The target is a (2Fe-2S)-binding protein from Planctomycetota.

Target sequence: MNLDDPICLCHHVSLRKLLSFARRVQPKHPSQMADCLGAGTGCGWCIPTLSRIAEDPDGFRLDTSPEQYAAARKEYRRSGERPSLDDTNAPSGGEPNRDSP

Starting minibinder sequence: QLYKMYVLRKDIKKFIKSLKKELKKQGFKMRRILELGPIWVQYLAKNKDGILIWVNVLYLSPDIRRVFIYIEPLN

This is the structural model for those sequences.
């Protein structure tokens, strides 16, 4: 994912805008990311990504291509279920840094 | 179409129950699909025609939640 790629596809909010917002505002809760152009308040596909950005905007990396990200969202909208983006068997709602015991 | 409102924390359960009941009258089945503690709770309501209504309940303060109701346009 590049800086000009959209992270919130419902409201077309780019990675650049979300990182800049998180650095400036330093949100204490990921729900504050919605103040960045309504991010996450549509289908909510990006909510786990918004949480990661809010937690560490300077260290954030997403290795998924824009095409893979969009394709996974299309399936999520169809099924209402979140596929694993990181292939760590994370439950729906994504906890990408969790080590399974 | 996006609707935004503020709901007191003490009224959230009643609000969601009422919304679920009203949407059921309109042919929707609503279920919770995400819960990040009190910070972000999400519901999806779907009817037989494939219309999707997304309900997002966001923490604003200890006593106040923001509720967003997003209705996807048909294609």
């Amino acid at each position: 994912m590049n800086l000009d790629d959209p992270i919130c596809l419902c409201h077309h909010v780019s990675l650049r805008k979300l990182l800049s917002f998180a650095r400036r505002v330093q949100p204490k809760h990921p729900s504050q990311m919605a103040d960045c152009l309504g991010a996450g308040t549509g289908c909510g596909w990006c909510i786990p990504t918004l949480s990661r950005i809010a937690e560490d905007p300077d260290g954030f990396r997403l290795d998924t291509s824009p095409e893979q990200y969009a394709a996974a969202r299309k399936e999520y909208r169809r099924s209402g279920e979140r596929p694993s983006l990181d292939d760590t068997n994370a439950p729906s709602g994504g906890e990408p840094n969790r080590d399974s015991p | 179409q996006l609707y935004k409102m503020y709901v007191l924390r003490k009224d959230i359960k009643k609000f969601i129950k009422s919304l679920k009941k009203e949407l059921k009258k309109q042919g929707f089945k609503m279920r919770r699909i995400l819960e990040l503690g009190p910070i972000w709770v999400q519901y999806l309501a779907k009817n037989k025609d494939g219309i999707l209504i997304w309900v997002n309940v966001l923490y604003l303060s200890p006593d106040i939640r923001r509720v967003f109701i997003y209705i996807e346009p048909l294609n």

All structures and binding outcomes described here are computed, not measured.

The first candidate makes the binder substitutions E35D in strand 2, P38F in the following loop and I39V in strand 3. Of the old residues, only I39 has steady contacts, with the target's H29, P30 and S31. Predicted affinity increases, and this becomes the baseline. In a shifted pose, V39 keeps P30 and S31 while F38 takes over H29. The added aromatic surface may explain the gain, since the binder's D35 makes no lasting contact.

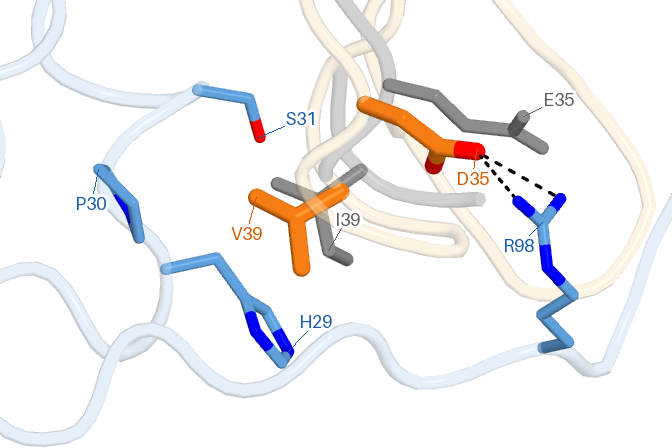
I39V and E35D near target H29, P30, S31 and R98, with old side chains gray, new ones orange and target residues blue. Throughout, dashed lines are the polar contacts of just the one model drawn; the discussion ignores those that don't recur across predictions.

Next, R32K and L34A in strand 2 accompany V39P. R32 has no partner, L34 rests on the target's I47, and V39 on its P30 and S31. The modelled interaction gets weaker. None of the new residues engages the target, and the pose moves. Alanine probably cannot reach I47, and proline, lacking a backbone NH, may disturb the strand.

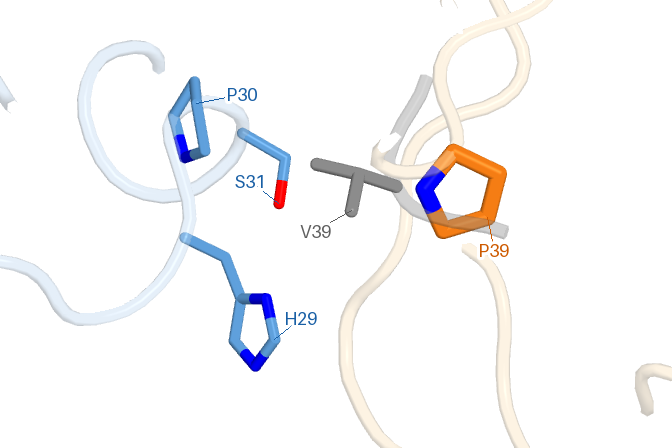
V39P with target H29, P30 and S31.

K4E alters a strand 1 residue with no target contact, while Q42L removes strand 3 hydrogen bonds to the target's Y76 and C43 backbone. The pair is predicted to stabilize the complex and joins the baseline. L42 lies against target G44, and the binder's N56 regains a contact with T41 that the first candidate lost. Leucine may fit more comfortably here, though E4 could contribute through overall charge.

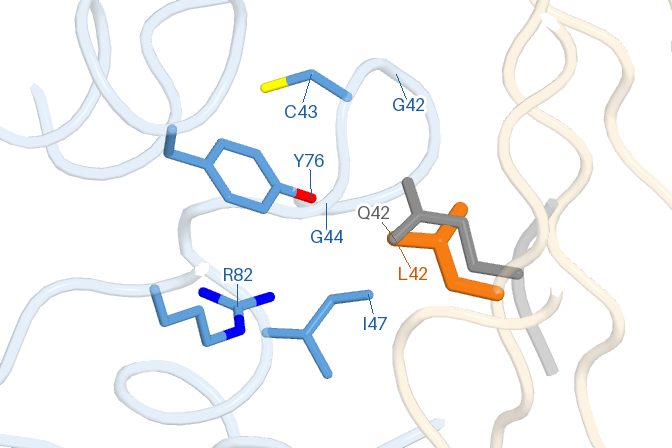
Q42L with target G42, C43, G44, I47, Y76 and R82.

The following candidate combines V39L, N56Q and E72Y. Besides the P30 and S31 contacts of V39, this affects N56 in strand 4, which touches the target's T41 and bonds to its G42 backbone, and E72 in strand 5, which forms a salt bridge with target R77. Predicted affinity decreases sharply. Q56 bonds to the backbone from G40 to G42, but L39 loses S31 and Y72 merely leans on R77. The extra hydrogen bonds apparently cannot offset the lost charge pair and altered packing.

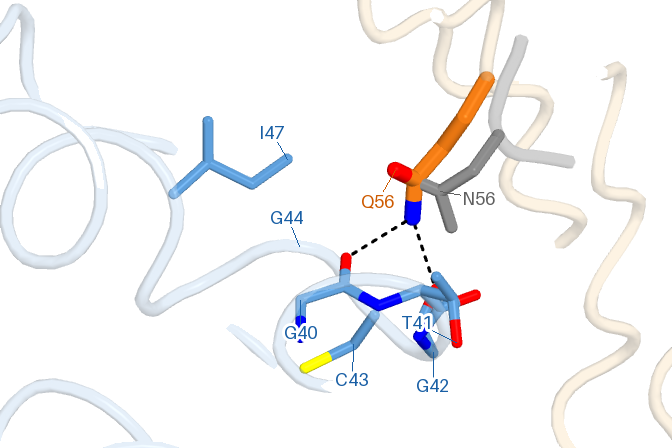
N56Q beside target G40 to G44 and I47.

R31K and W40F are then tried with the reversion L42Q. In strand 2, R31 bonds to the target's G80 backbone. In strand 3, W40 spans target P30, S31, G40, I47 and L50, and L42 touches G44. This is expected to be a much weaker binder. K31 pairs with target E81 and Q42 recovers its hydrogen bonds, but F40 reaches only I47. The smaller ring likely leaves much of the tryptophan site empty.

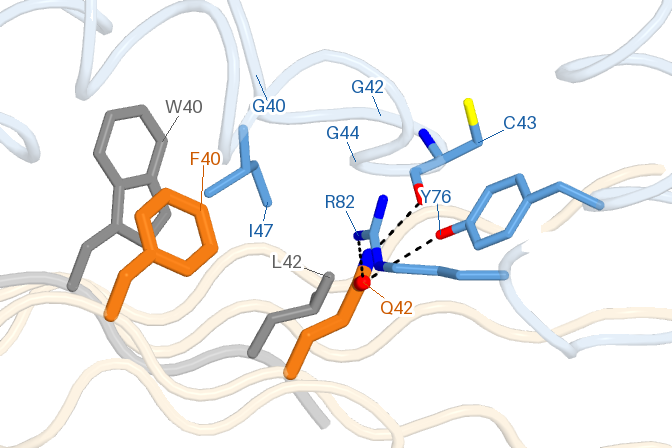
W40F and L42Q among target G40, G42 to G44, I47, Y76 and R82.

Another candidate carries R32Q, L34M and L42M. R32 is unengaged, L34 meets the target's I47 and P91, and L42 its G44. The set is predicted to destabilize the complex. Both methionines touch I47, yet the binder's R31, I33 and K46 lose their holds on target G80, Y76 and R78. Longer, flexible side chains may unsettle the neighboring contacts.

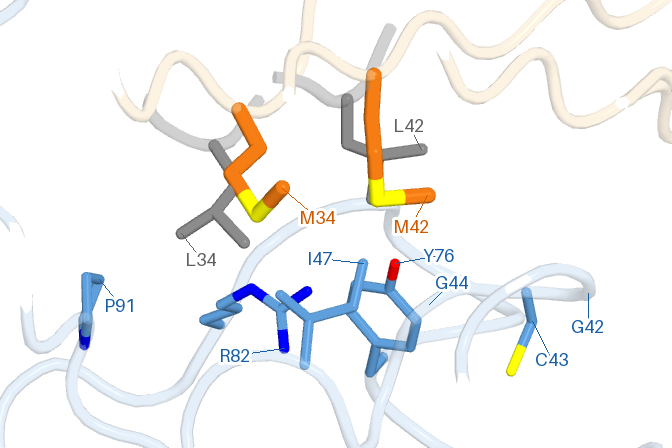
L42M and L34M with target G42 to G44, I47, Y76, R82 and P91.

R32L and W40V replace the idle arginine and the tryptophan lying between the target's P30 and L50. The modelled interaction gets far weaker. V40 retains just I47, L32 finds no partner, and the binder shifts, loosening L34 and F38. Since position 32 makes no contact either way, the lost tryptophan bulk is the likelier cause.

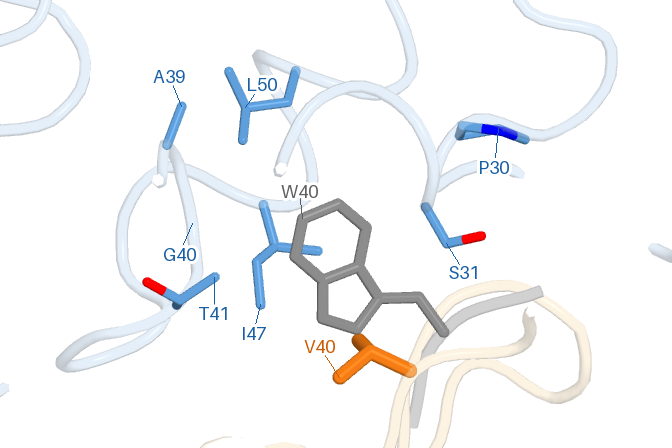
W40V with target P30, S31, A39 to T41, I47 and L50.

L44Y in strand 3 comes with R66K and F68S in strand 5. L44 grazes the target's G80, R66 forms a salt bridge with its D35, and F68 covers its T41. Predicted affinity falls steeply, and the binder adopts a different pose. Y44 is unengaged, K66 only brushes target A34, and S68 bonds to the T41 backbone. Losing a salt bridge and a nonpolar contact together may leave this strand poorly anchored.

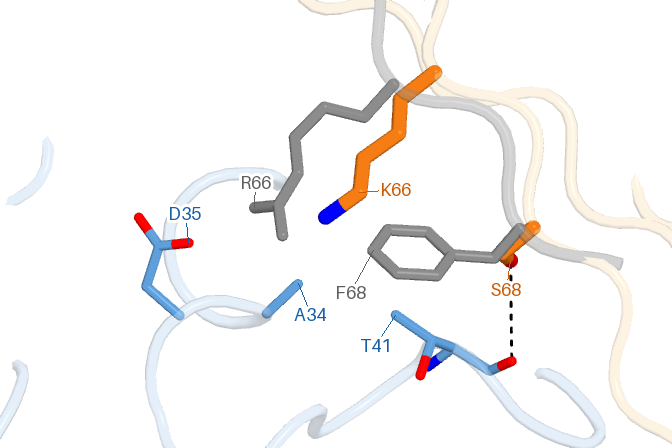
R66K and F68S near target A34, D35 and T41.

R32Y, L34I and F68V change the free arginine, the leucine on target I47 and P91, and the phenylalanine on target T41. Predicted affinity is essentially unchanged, so the baseline stays. Y32 skims target R98 and P101, I34 meets I47 and R82, and V68 still touches T41. Positions 34 and 68 seem able to accept other branched hydrophobic residues.

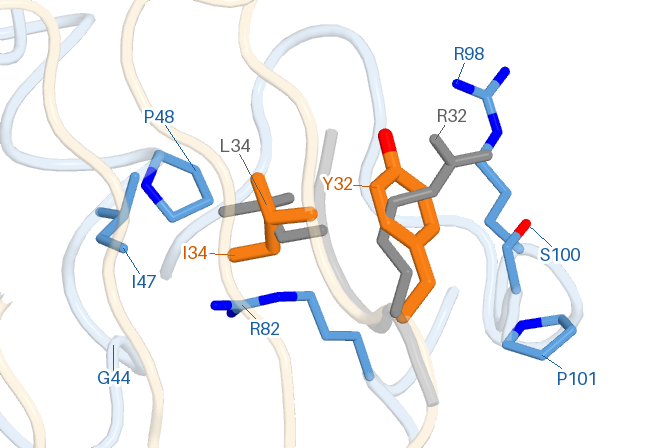
L34I and R32Y with target G44, I47, P48, R82, R98, S100 and P101.

I33E and N56R put charges in place of the strand 2 isoleucine on target Y76 and the asparagine at target T41 and G42. The result is expected to bind much more weakly. R56 bonds to the backbone of G40, G42 and C43, but E33 leaves Y76 and the pose shifts. Glutamate is a poor substitute for nonpolar packing on a ring, and arginine may crowd the target's loop.

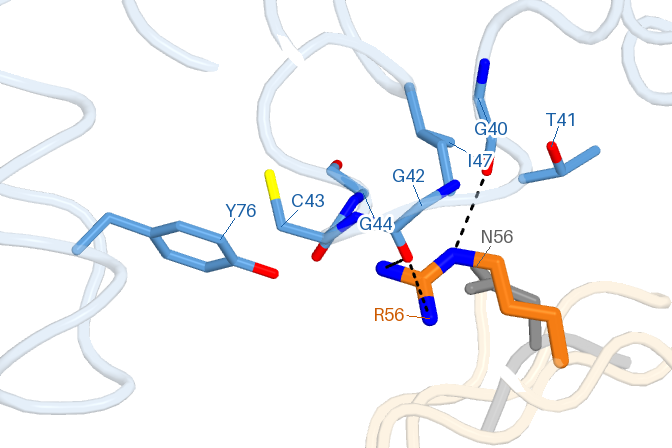
N56R beside target G40 to G44, I47 and Y76.

The next substitutions are D35H, V39T and W40M. The binder's D35 has no partner, whereas V39 and W40 share the target's P30 and S31, with W40 extending to G40, I47 and L50. They are predicted to destabilize the complex greatly. H35 stays free, T39 slides to H29 and P30, and M40 holds only S31 and I47. Methionine probably cannot reproduce the broad, flat face of tryptophan.

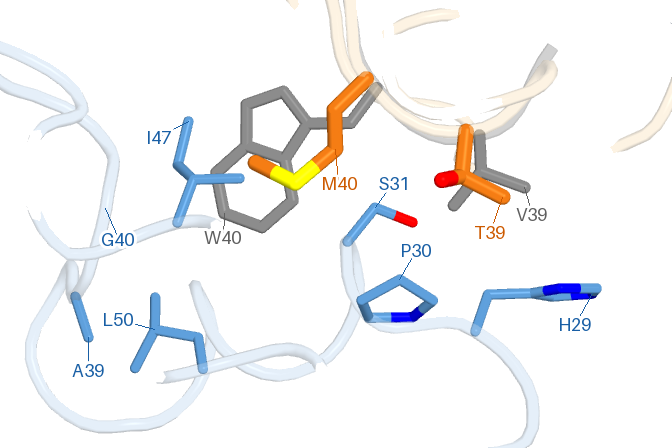
W40M and V39T with target H29 to S31, A39, G40, I47 and L50.

R32F and N56T are paired with Y70L in strand 5. R32 is free, N56 sits at the target's T41 and G42, and Y70 lies on its C10 and G42. The modelled interaction is about as strong as before, and the baseline is kept. F32 and T56 make only glancing contacts, while L70 keeps G42. In the shifted pose, the binder's L36 reaches target P30 and S51 and its K13 pairs with D99, perhaps compensating for the lost hydrogen bond.

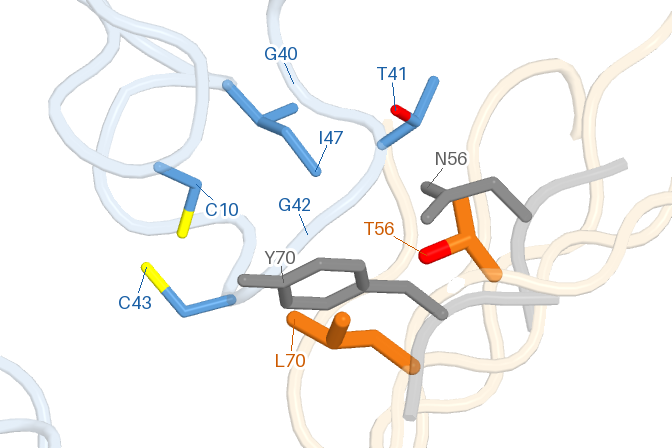
Y70L and N56T with target C10, G40 to C43 and I47.

F68V returns alongside E72T, altering the strand 5 contact with target T41 and the salt bridge to target R77. Predicted affinity decreases. V68 maintains its contact, but T72 scarcely reaches R77. Because F68V appeared earlier in a neutral candidate, the missing negative charge is the more plausible cause.

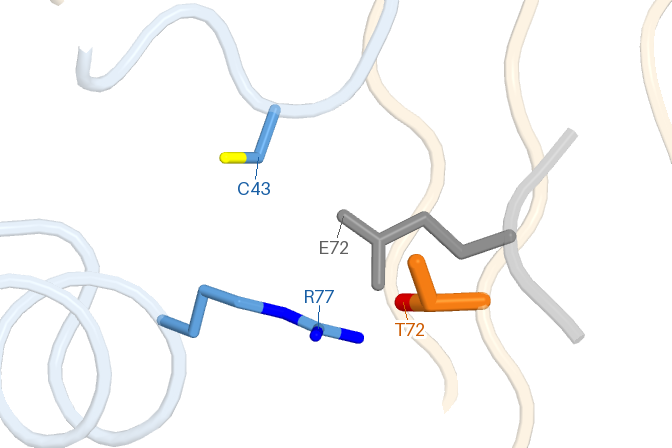
E72T with target C43 and R77.

R31E, W40G and R66Y act on the bond to the target's G80 backbone, the packing across its P30 to L50 site, and the salt bridge to its D35. A far weaker binder is expected. E31 and G40 of the binder lose all steady contact and the pose moves, although Y66 touches target S31 and hydrogen bonds to D35. Glycine presumably leaves a cavity, and E31 may be repelled by the target's E81.

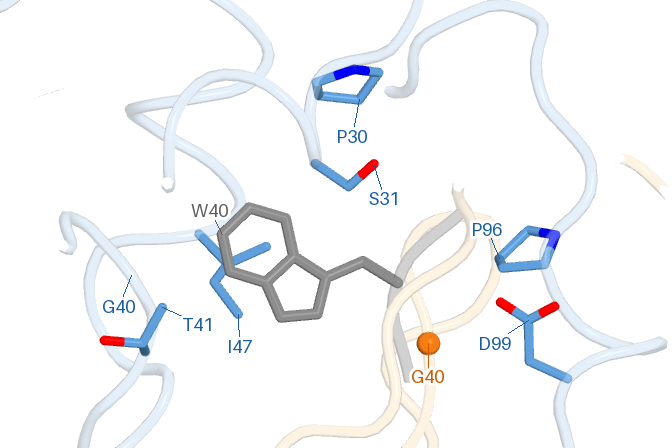
W40G with target P30, S31, G40, T41, I47, P96 and D99.

R31F, L42Y and Y70H replace the binder's contacts with target G80, with G44, and with C10 and G42, respectively. The modelled interaction weakens greatly. F31 and H70 are unengaged. Y42 makes backbone hydrogen bonds and packs along target C43, G44 and I47, but the binder's W54 and N56 lose G42. The large ring may displace its neighbors, adding to the losses at 31 and 70.

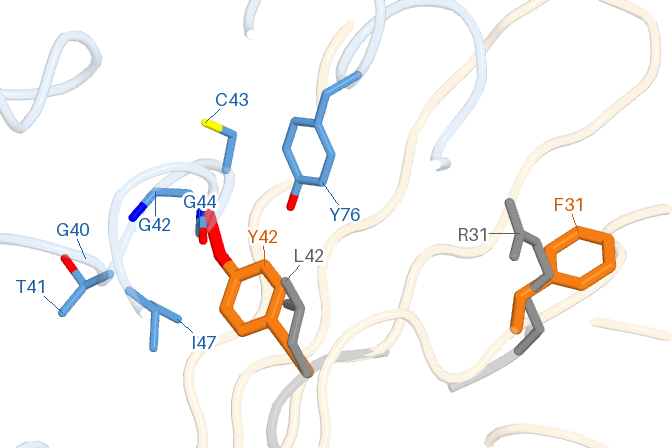
L42Y and R31F with target G40 to G44, I47 and Y76.

V39I and K46V in strand 3 join L52Y in strand 4. V39 touches the target's P30 and S31, K46 bonds to its R78 backbone, and L52 grazes its R77. This candidate is predicted to destabilize the complex. I39 trades S31 for H29, V46 has no partner, and Y52 engages R77 as the binder's W54 lets go of it. Tyrosine may simply exchange one contact for another, leaving the lost lysine bond uncompensated.

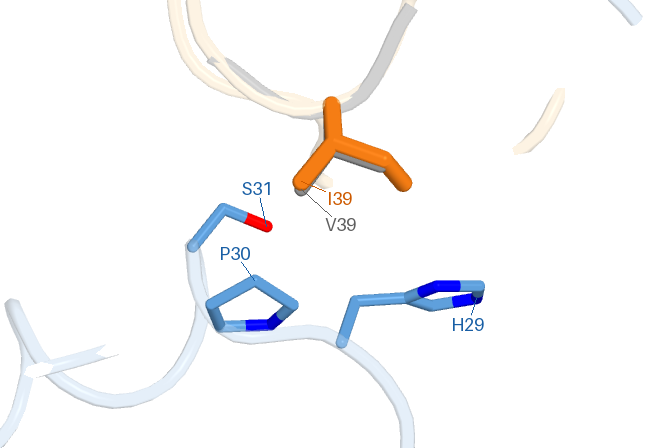
V39I near target H29, P30 and S31, with the old binder laid onto the new pose.

R9K in helix 1 and P73K in strand 5 change residues without steady contacts, while L42N replaces the leucine on target G44. Predicted affinity increases, and this becomes the baseline. N42 touches target I47 and hydrogen bonds to Y76, K9 bonds to the P101 backbone, and K73 brushes R77. The binder's I33, L34 and L74 also gain packing on R82, P48 and R77, respectively. Asparagine may offer polar bonding at a size that fits, though no substitution can be credited alone.

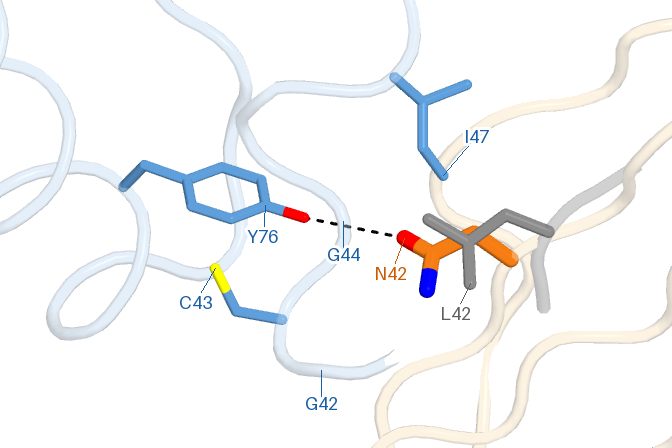
L42N with target G42 to G44, I47 and Y76.

That candidate is the best overall, with a confidently modelled interface and much higher predicted affinity than the start. It carries K4E, R9K, E35D, P38F, I39V, Q42N and P73K.

Final sequence: QLYEMYVLKKDIKKFIKSLKKELKKQGFKMRRILDLGFVWVNYLAKNKDGILIWVNVLYLSPDIRRVFIYIEKLN

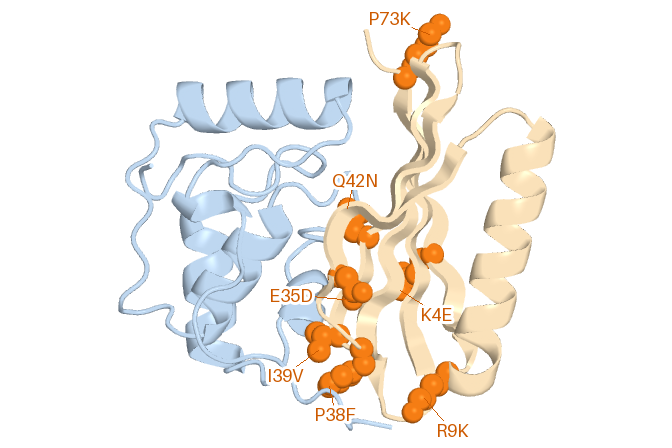
The final complex, with the target pale blue, the binder pale orange and side chains differing from the start as orange spheres.

The predictions favor a binder sheet centered on W40, spanning the target's P30, S31, G40, I47 and L50. Every candidate with a smaller residue there fares far worse, though each has other substitutions too. Beside it, they favor F38 on target H29, a compact V39, and leucine or asparagine at 42. Nonpolar residues at 33, 34, 68 and 70 cover target Y76, I47, T41 and G42, while W54, L58 and Y59, never varied, complete the surface.

At the edges, the predictions favor keeping binder R31 near target G80 and E81, K46 at the R78 backbone, R66 against D35, and E72 against R77. Position 32 appears permissive. They disfavor proline at 39, long side chains at 42 or 56, a charge at 33, and new hydrogen bonds that come at the cost of existing packing or salt bridges.